Side-chain substitutions in a nanobody designed against ribosomal protein L25

The target is 50S ribosomal protein L25 from Actinomycetes, possibly one domain of it.

Target sequence: MSENVLVVESRTEFGKGAARRARRAGFVPGVLYGAGEETLHLDVPGHDLFLIARSTKGAKVELQLDGKKIAAFIKSVQVHPVSRALLHVDFQLDK

Starting nanobody binder, numbered sequentially along the chain: DVQLQASGGGSVQAGGSLRLSCVASQNISRFRPLGWYRQVPGSQRERVALIRGDIAAYAGSVEGRFTISRDNAKNSIYLQMNNLKPEDSAVYYCRATSNVAYWGQGTQVTVSS

Modelled complex:
Amino acid sequence: MSENVLVVESRTEFGKGAARRARRAGFVPGVLYGAGEETLHLDVPGHDLFLIARSTKGAKVELQLDGKKIAAFIKSVQVHPVSRALLHVDFQLDK
Amino acid sequence: DVQLQASGGGSVQAGGSLRLSCVASQNISRFRPLGWYRQVPGSQRERVALIRGDIAAYAGSVEGRFTISRDNAKNSIYLQMNNLKPEDSAVYYCRATSNVAYWGQGTQVTVSS
């Protein structure tokens, strides 16, 4: 792949049950922040995130949200210590 | 590019059932996930159901009432909606995701009390 593209969705459900349902649907809950902008809460495709995060630390990514393209960096990825499942991801705006 | 055509919407009384269909112009096996979303005017489009391979997941508000399925031979995705409630009224869109998202045109579902 020539670009690190993640097709993301705004989260519309919050809480312990919602995060579990999102992960069962193949998403990793995440946030996007930085540059003085309001924090966005996202559902991120987990398999695509795993492939990017495995190959490059702090990778630059293009987030596609509702047709908008947002340049960002993977700031951190939280991983379950036993199962190694991706639990949460932070993105920081690339400005 | 893929085209998605959704159908099966209509009007129904509360407690009723509807089945939505979405036909893709291409083989759907390459998309992960396939899904149904809905939107009420003035609100954000919300995820209702997804299917990734053979594993389905649902929004909390529809779990136990809605069932997503697919038929790869017919390039089709379905949403069986049982025990419908007025709050389920919305335009329903099918979506196919790969490295980009493709959307259907939507089909209106109206549930009257």
């Amino acid at each position: 792949m020539s670009e690190n593209v993640l097709v993301v969705e705004s989260r519309t459900e919050f809480g312990k049950g919602a995060a579990r349902r999102a992960r069962r649907a193949g998403f990793v809950p995440g946030v996007l922040y930085g540059a003085g902008e309001e924090t966005l809460h996202l559902d991120v495709p987990g398999h695509d995130l795993f492939l990017i995060a495995r190959s490059t630390k702090g990778a630059k990514v293009e987030l596609q949200l509702d047709g908008k393209k947002i340049a960002a960096f993977i700031k951190s990825v939280q991983v379950h210590p036993v199962s190694r499942a991706l639990l949460h991801v932070d993105f920081q705006l690339d400005k | 590019d893929v085209q998605l055509q959704a159908s099966g919407g209509g009007s129904v009384q509360a407690g009723g059932s509807l089945r939505l269909s979405c036909v893709a112009s291409q083989n759907i096996s390459r998309f992960r996930p396939l899904g149904w979303y809905r939107q009420v005017p003035g609100s954000q489009r919300e995820r209702v159901a997804l299917i990734r391979g053979d594993i389905a997941a649902y929004a909390g508000s529809v779990e136990g009432r809605f069932t997503i399925s697919r038929d790869n031979a017919k390039n089709s995705i379905y949403l069986q909606m049982n025990n419908l409630k007025p709050e389920d009224s919305a335009v329903y869109y099918c979506r196919a995701t790969s490295n980009v998202a493709y959307w259907g045109q939507g089909t209106q579902v109206t549930v009257s009390s």

All structures and effects on binding described here are computational predictions, not measurements.

1. The first trial changes binder Ala57 to Asp in CDR2. The starting design, which is the initial baseline, has no reliable pose, so the alanine has no assignable contacts. For binding to the target, the substitution is predicted to be harmful. The pose remains uncertain, leaving the cost of the added negative charge unexplained, and Ala57 stays.

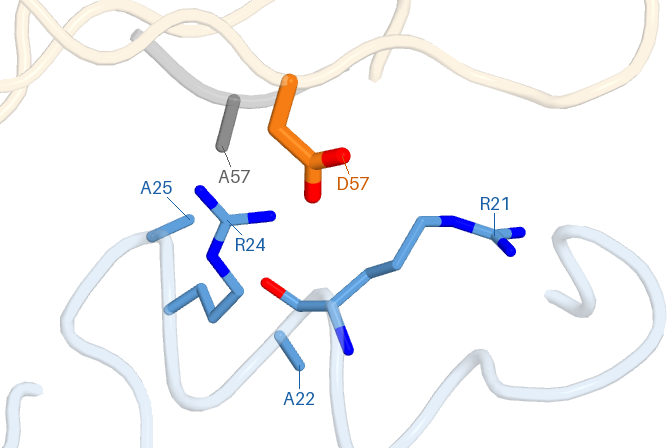
Binder Ala57 to Asp, with the old side chain in gray, the new one in orange, and target Arg21, Ala22, Arg24 and Ala25 in blue. The close-ups each come from a single predicted structure, whose polar contacts are dashed; only those that persist from model to model count as bonds in the text.

2. Binder Ala59 to Tyr enlarges another CDR2 residue with no known partners. Under this substitution, predicted affinity goes down. No dependable pose emerges to show why, and the baseline is unchanged.

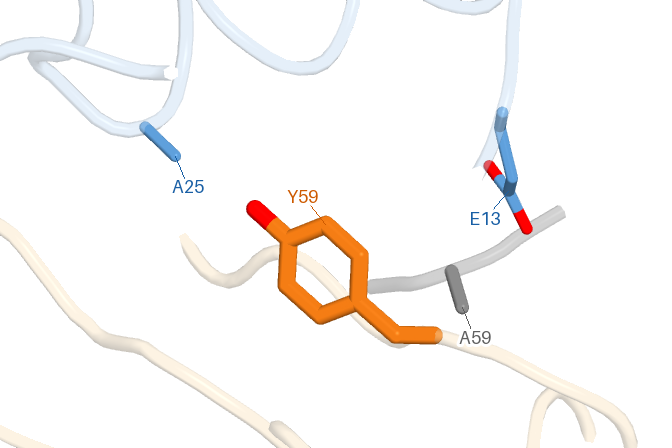
Binder Ala59 to Tyr, shown with target Glu13 and Ala25.

3. In CDR3, binder Val100 to Leu lengthens a hydrophobic side chain whose contacts are also unknown. After this change, the binder is predicted to bind more loosely. Its placement is still too uncertain to interpret, and valine is retained.

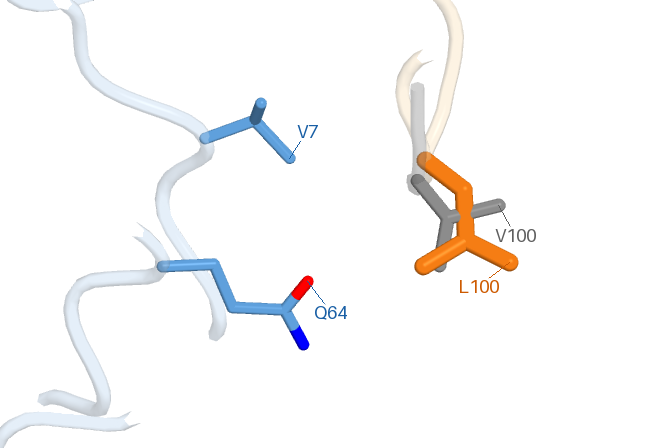
Binder Val100 to Leu, shown with target Val7 and Gln64.

4. Binder Asn99 to Tyr and Val100 to Arg put an aromatic ring and a positive charge at CDR3 positions with no established contacts. With this pair, the binder is expected to end up binding worse. The pose is unresolved, neither substitution can be blamed separately, and both are dropped.

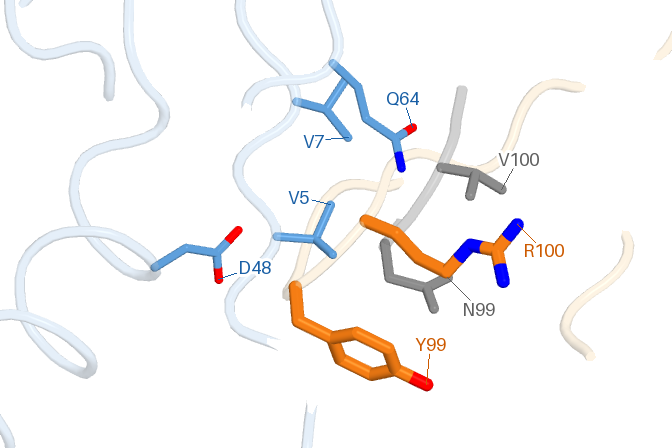
Binder Asn99 to Tyr and Val100 to Arg, with target Val5, Val7, Asp48 and Gln64.

5. Binder Arg52 to Thr and Tyr58 to Glu make CDR2 more negative, again at residues that cannot be placed against the target. The combination is predicted to be detrimental to binding. No trustworthy contacts account for this, and the starting design remains the baseline.

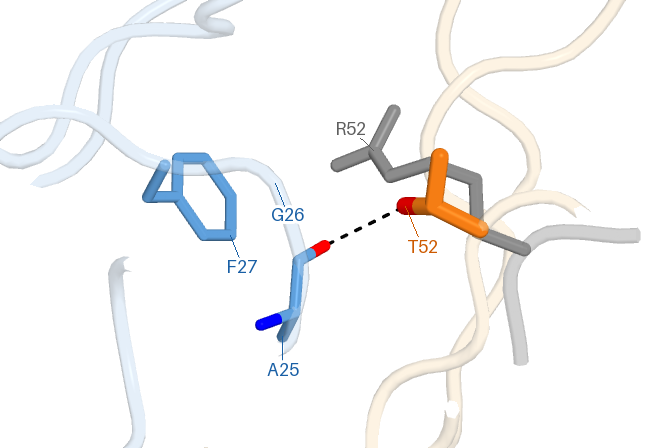
Binder Arg52 to Thr, with target Ala25, Gly26 and Phe27.

6. Binder Arg52 to Leu in CDR2 accompanies Ala101 to Val in CDR3, neither original residue having a defined partner. Under these substitutions, computed affinity falls, and both are discarded. The pose stays uncertain. This trial and the previous one both remove Arg52, but neither isolates its effect.

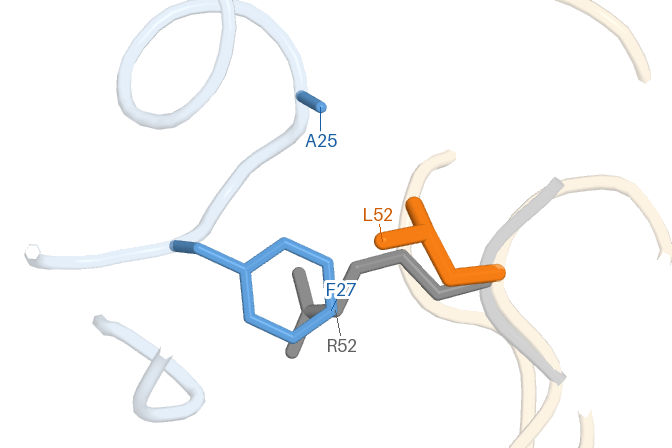
Binder Arg52 to Leu, with the old binder laid onto the new pose beside target Ala25 and Phe27.

7. Binder Ala56 to Thr adds a hydroxyl and a branched side chain at a CDR2 position without assigned contacts. After the substitution, the binder is expected to bind tighter, and this design becomes the baseline. The complex now has an interpretable pose, yet Thr56 makes no consistent contact with the target. The contacts do not explain the gain, although threonine may influence the shape of the loop.

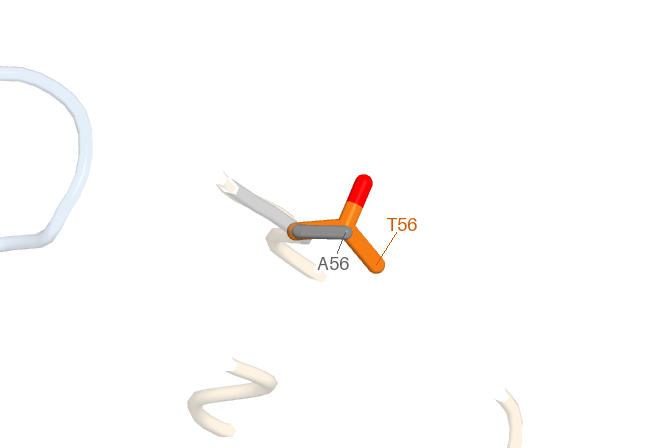
Binder Ala56 to Thr, with no target residue close enough to be drawn.

8. Binder Pro33 to Tyr in CDR1 is combined with Leu50 to Ile in CDR2. The proline has no persistent target contact, while the leucine rests on target Phe27. With both changes, the binder ends up binding better in the prediction, and both are carried forward. Tyr33 lies against target Gly26, Phe27 and Pro45 and hydrogen-bonds to the Gly26 backbone. Ile50 touches target Ala25 as well as Phe27. Binder Arg32 gains contact with target His47, and binder Arg52 gains contact with target Ala25 and a hydrogen bond to the target Arg24 backbone. Fuller coverage of this largely nonpolar patch plausibly helps, but the credit cannot be divided between the substitutions.

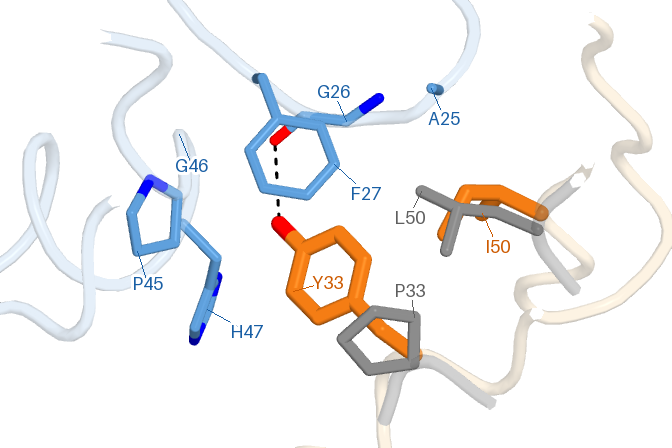
Binder Pro33 to Tyr and Leu50 to Ile, with target Ala25, Gly26, Phe27, Pro45, Gly46 and His47.

9. Binder Arg52 to Phe replaces a residue that hydrogen-bonds to the backbone of target Arg24 and Ala25 and lies against Ala25 and Gly26. For predicted binding, the substitution is severely harmful, and it is rejected. The binder no longer has a reliable pose. Target Arg24 and Ala25 end a helix, where backbone carbonyls are typically free to accept hydrogen bonds. Arginine probably supplies donors that a phenyl ring cannot.

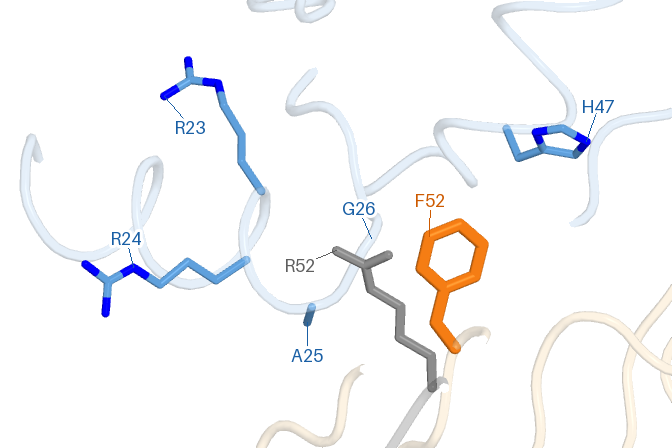
Binder Arg52 to Phe, with target Arg23, Arg24, Ala25, Gly26 and His47.

10. Binder Asn99 to Pro alters a CDR3 residue that only grazes target Val5 and Val7. Under this substitution, predicted affinity holds steady, and the baseline keeps asparagine. Pro99 brushes target Val7 and Asp48, while binder Arg47 gains contact with target Ala25. The position seems peripheral enough to tolerate a rigid residue.

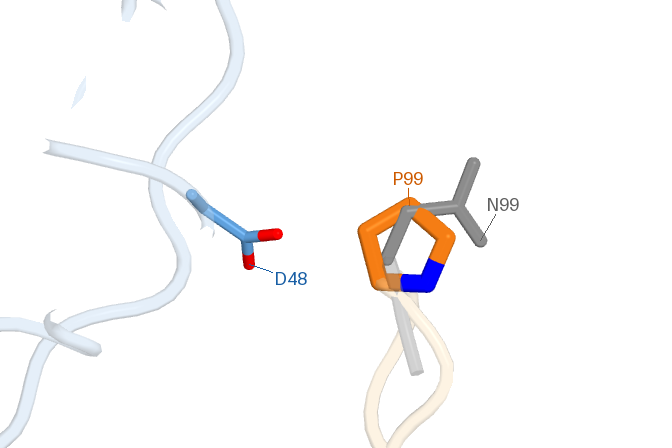
Binder Asn99 to Pro, shown with target Asp48.

11. Binder Tyr33 to Ile exchanges the residue that covers target Gly26, Phe27 and Pro45 and hydrogen-bonds to the Gly26 backbone. After this exchange, the binder is predicted to bind less tightly, so tyrosine stays. Ile33, like the original proline, holds no lasting contact with the target. Hydrophobicity alone appears insufficient, and the site probably needs tyrosine's reach, flat ring or hydroxyl.

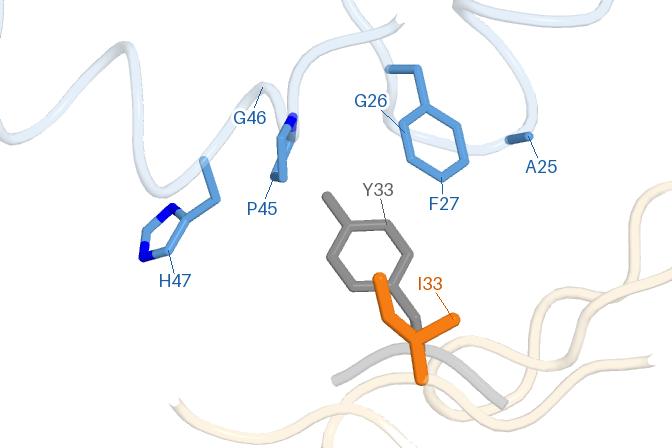
Binder Tyr33 to Ile, with target Gly26, Phe27, Pro45 and His47 among the residues drawn.

12. Binder Ile55 to Gln and Ala59 to Met both fall in CDR2. The isoleucine leans on target Arg24, and the alanine lightly touches target Glu13 and Arg21. As for this pair, the binder is predicted to end up binding about as well as before, and neither change is adopted. Gln55 loses the Arg24 contact, and Met59 only skims the same partners as alanine. Both positions may contribute little, although opposing effects could cancel.

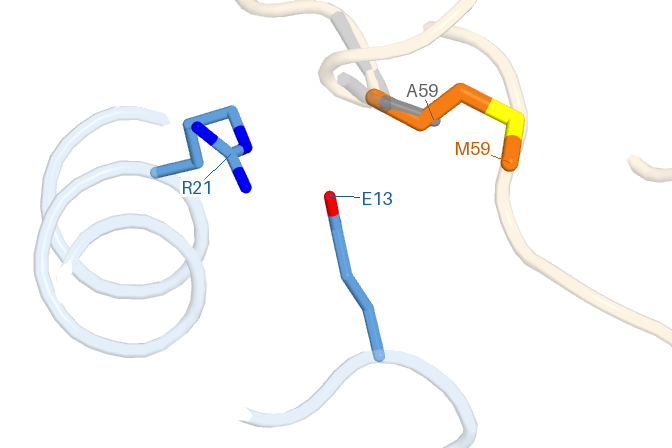
Binder Ala59 to Met, shown with target Glu13 and Arg21.

13. Binder Arg52 to Met is paired with Ser98 to Phe in CDR3. The arginine hydrogen-bonds to the backbone of target Arg24 and Ala25, whereas the serine is just within reach of target Asp48. The pair is predicted to be very damaging to binding, and the baseline stands. The pose becomes unreliable. Methionine is long and flexible but has no side-chain donor, which could explain the loss, though Phe98 may also contribute.

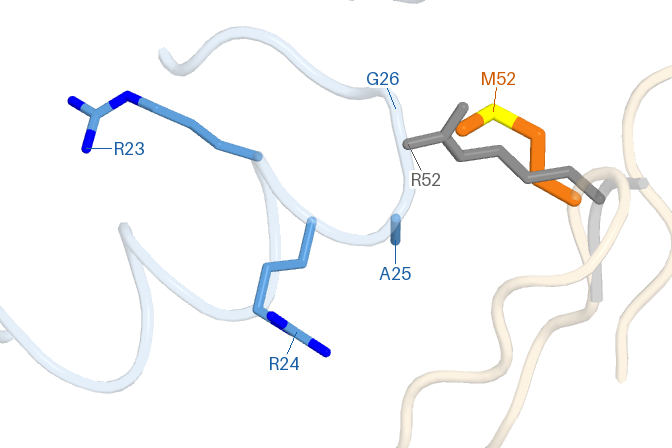
Binder Arg52 to Met, with target Arg23, Arg24, Ala25 and Gly26.

14. Binder Arg52 to Gln places a neutral amide at the position that engages the backbone of target Arg24 and Ala25. Under this substitution, modelled affinity drops sharply, and arginine is kept. Gln52 makes only glancing contact with target Ala25 and Gly26. Binder Gln44 also loses target Thr12, binder Ile55 loses target Arg24, and the hydrogen bond from the binder Thr56 backbone to that arginine disappears. A donor alone is apparently not enough. The length, charge and guanidinium group of Arg52 probably anchor the surrounding interface.

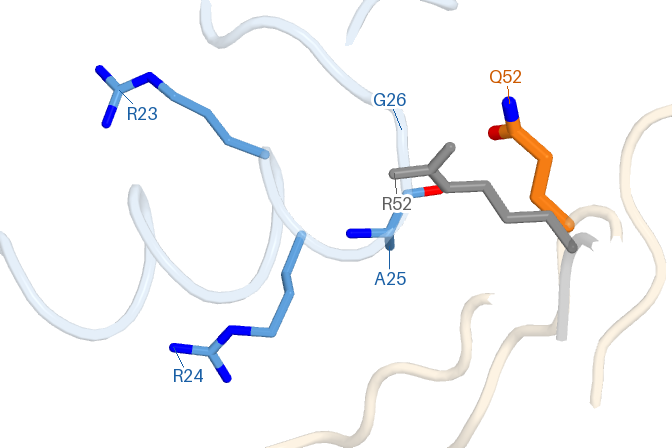
Binder Arg52 to Gln, beside target Arg23, Arg24, Ala25 and Gly26.

15. Binder Arg32 to Ile in CDR1 is combined with Asn99 to Pro. The arginine sits against target His47, and the asparagine grazes target Val5 and Val7. After these substitutions, the binder is expected to bind more tightly, and both enter the baseline. Ile32 keeps the His47 contact, and Pro99 brushes target Val7. Binder Tyr33 now also touches target His47 and hydrogen-bonds to its backbone. Since Pro99 alone made no apparent difference in trial 10, Ile32 is the likelier source of the gain, alone or together with the proline. Its compact, uncharged side chain may let the neighbouring tyrosine settle closer.

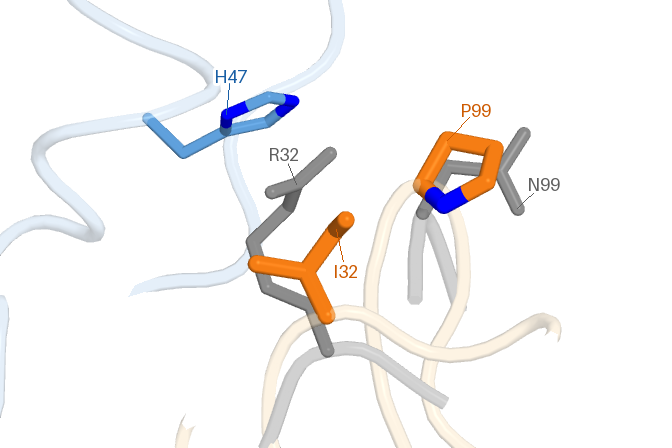
Binder Arg32 to Ile and Asn99 to Pro, shown with target His47.

16. Binder Ala57 to Asp is tested on the current baseline, where the alanine nestles against target Arg24 and Ala25. With aspartate, the binder is expected to end up binding far worse, and alanine is retained. No credible pose remains. Despite the nearby target arginine, this spot probably has too little room or water for a carboxylate, a reading consistent with trial 1.

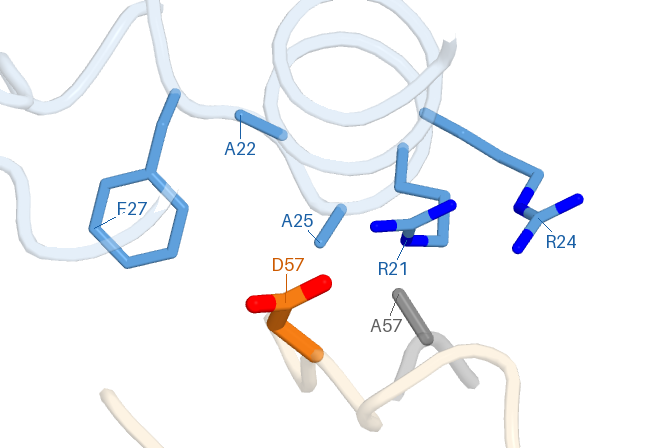
Binder Ala57 to Asp, with target Arg21, Ala22, Arg24, Ala25 and Phe27.

The best design overall comes from trial 15 and carries Arg32 to Ile, Pro33 to Tyr, Leu50 to Ile, Ala56 to Thr and Asn99 to Pro. It is predicted to bind far better than the starting design, with moderate confidence in the modelled interface.

Final sequence: DVQLQASGGGSVQAGGSLRLSCVASQNISRFIYLGWYRQVPGSQRERVAIIRGDITAYAGSVEGRFTISRDNAKNSIYLQMNNLKPEDSAVYYCRATSPVAYWGQGTQVTVSS

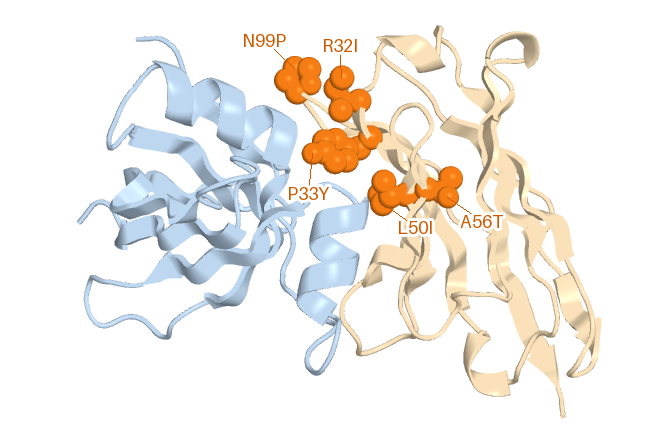
The whole final complex, with the target in pale blue, the binder in pale orange and side chains that differ from the start as orange spheres.

The predictions favor a binder that grips the helix end at target Arg24 and Ala25 and covers the adjoining Gly26, Phe27, Pro45 and His47. The clearest preferences are for binder Arg52, which hydrogen-bonds to that helix end, a small uncharged Ala57 beside it, and Tyr33, which lies across the patch and hydrogen-bonds to the backbone of target Gly26, Gly46 and His47. Isoleucine suits binder position 32, against target His47, and position 50, against target Ala25 and Phe27, although neither was tested alone. Threonine is favored at binder position 56, whose contact with target Arg24 is through its backbone.

Further modelled contacts, not tested in isolation, suggest keeping positive or hydrogen-bonding side chains opposite the target's acidic residues. Binder Arg47 forms salt bridges with target Glu9 and Asp43, binder Arg95 and Tyr37 engage target Glu9, and binder Ser98 hydrogen-bonds to target Asp48. Binder position 99, and perhaps 55 and 59, appear more permissive in the posed complex. The predictions argue against replacing binder Arg52, trading Tyr33 for a short aliphatic residue, or placing an acidic side chain at position 57.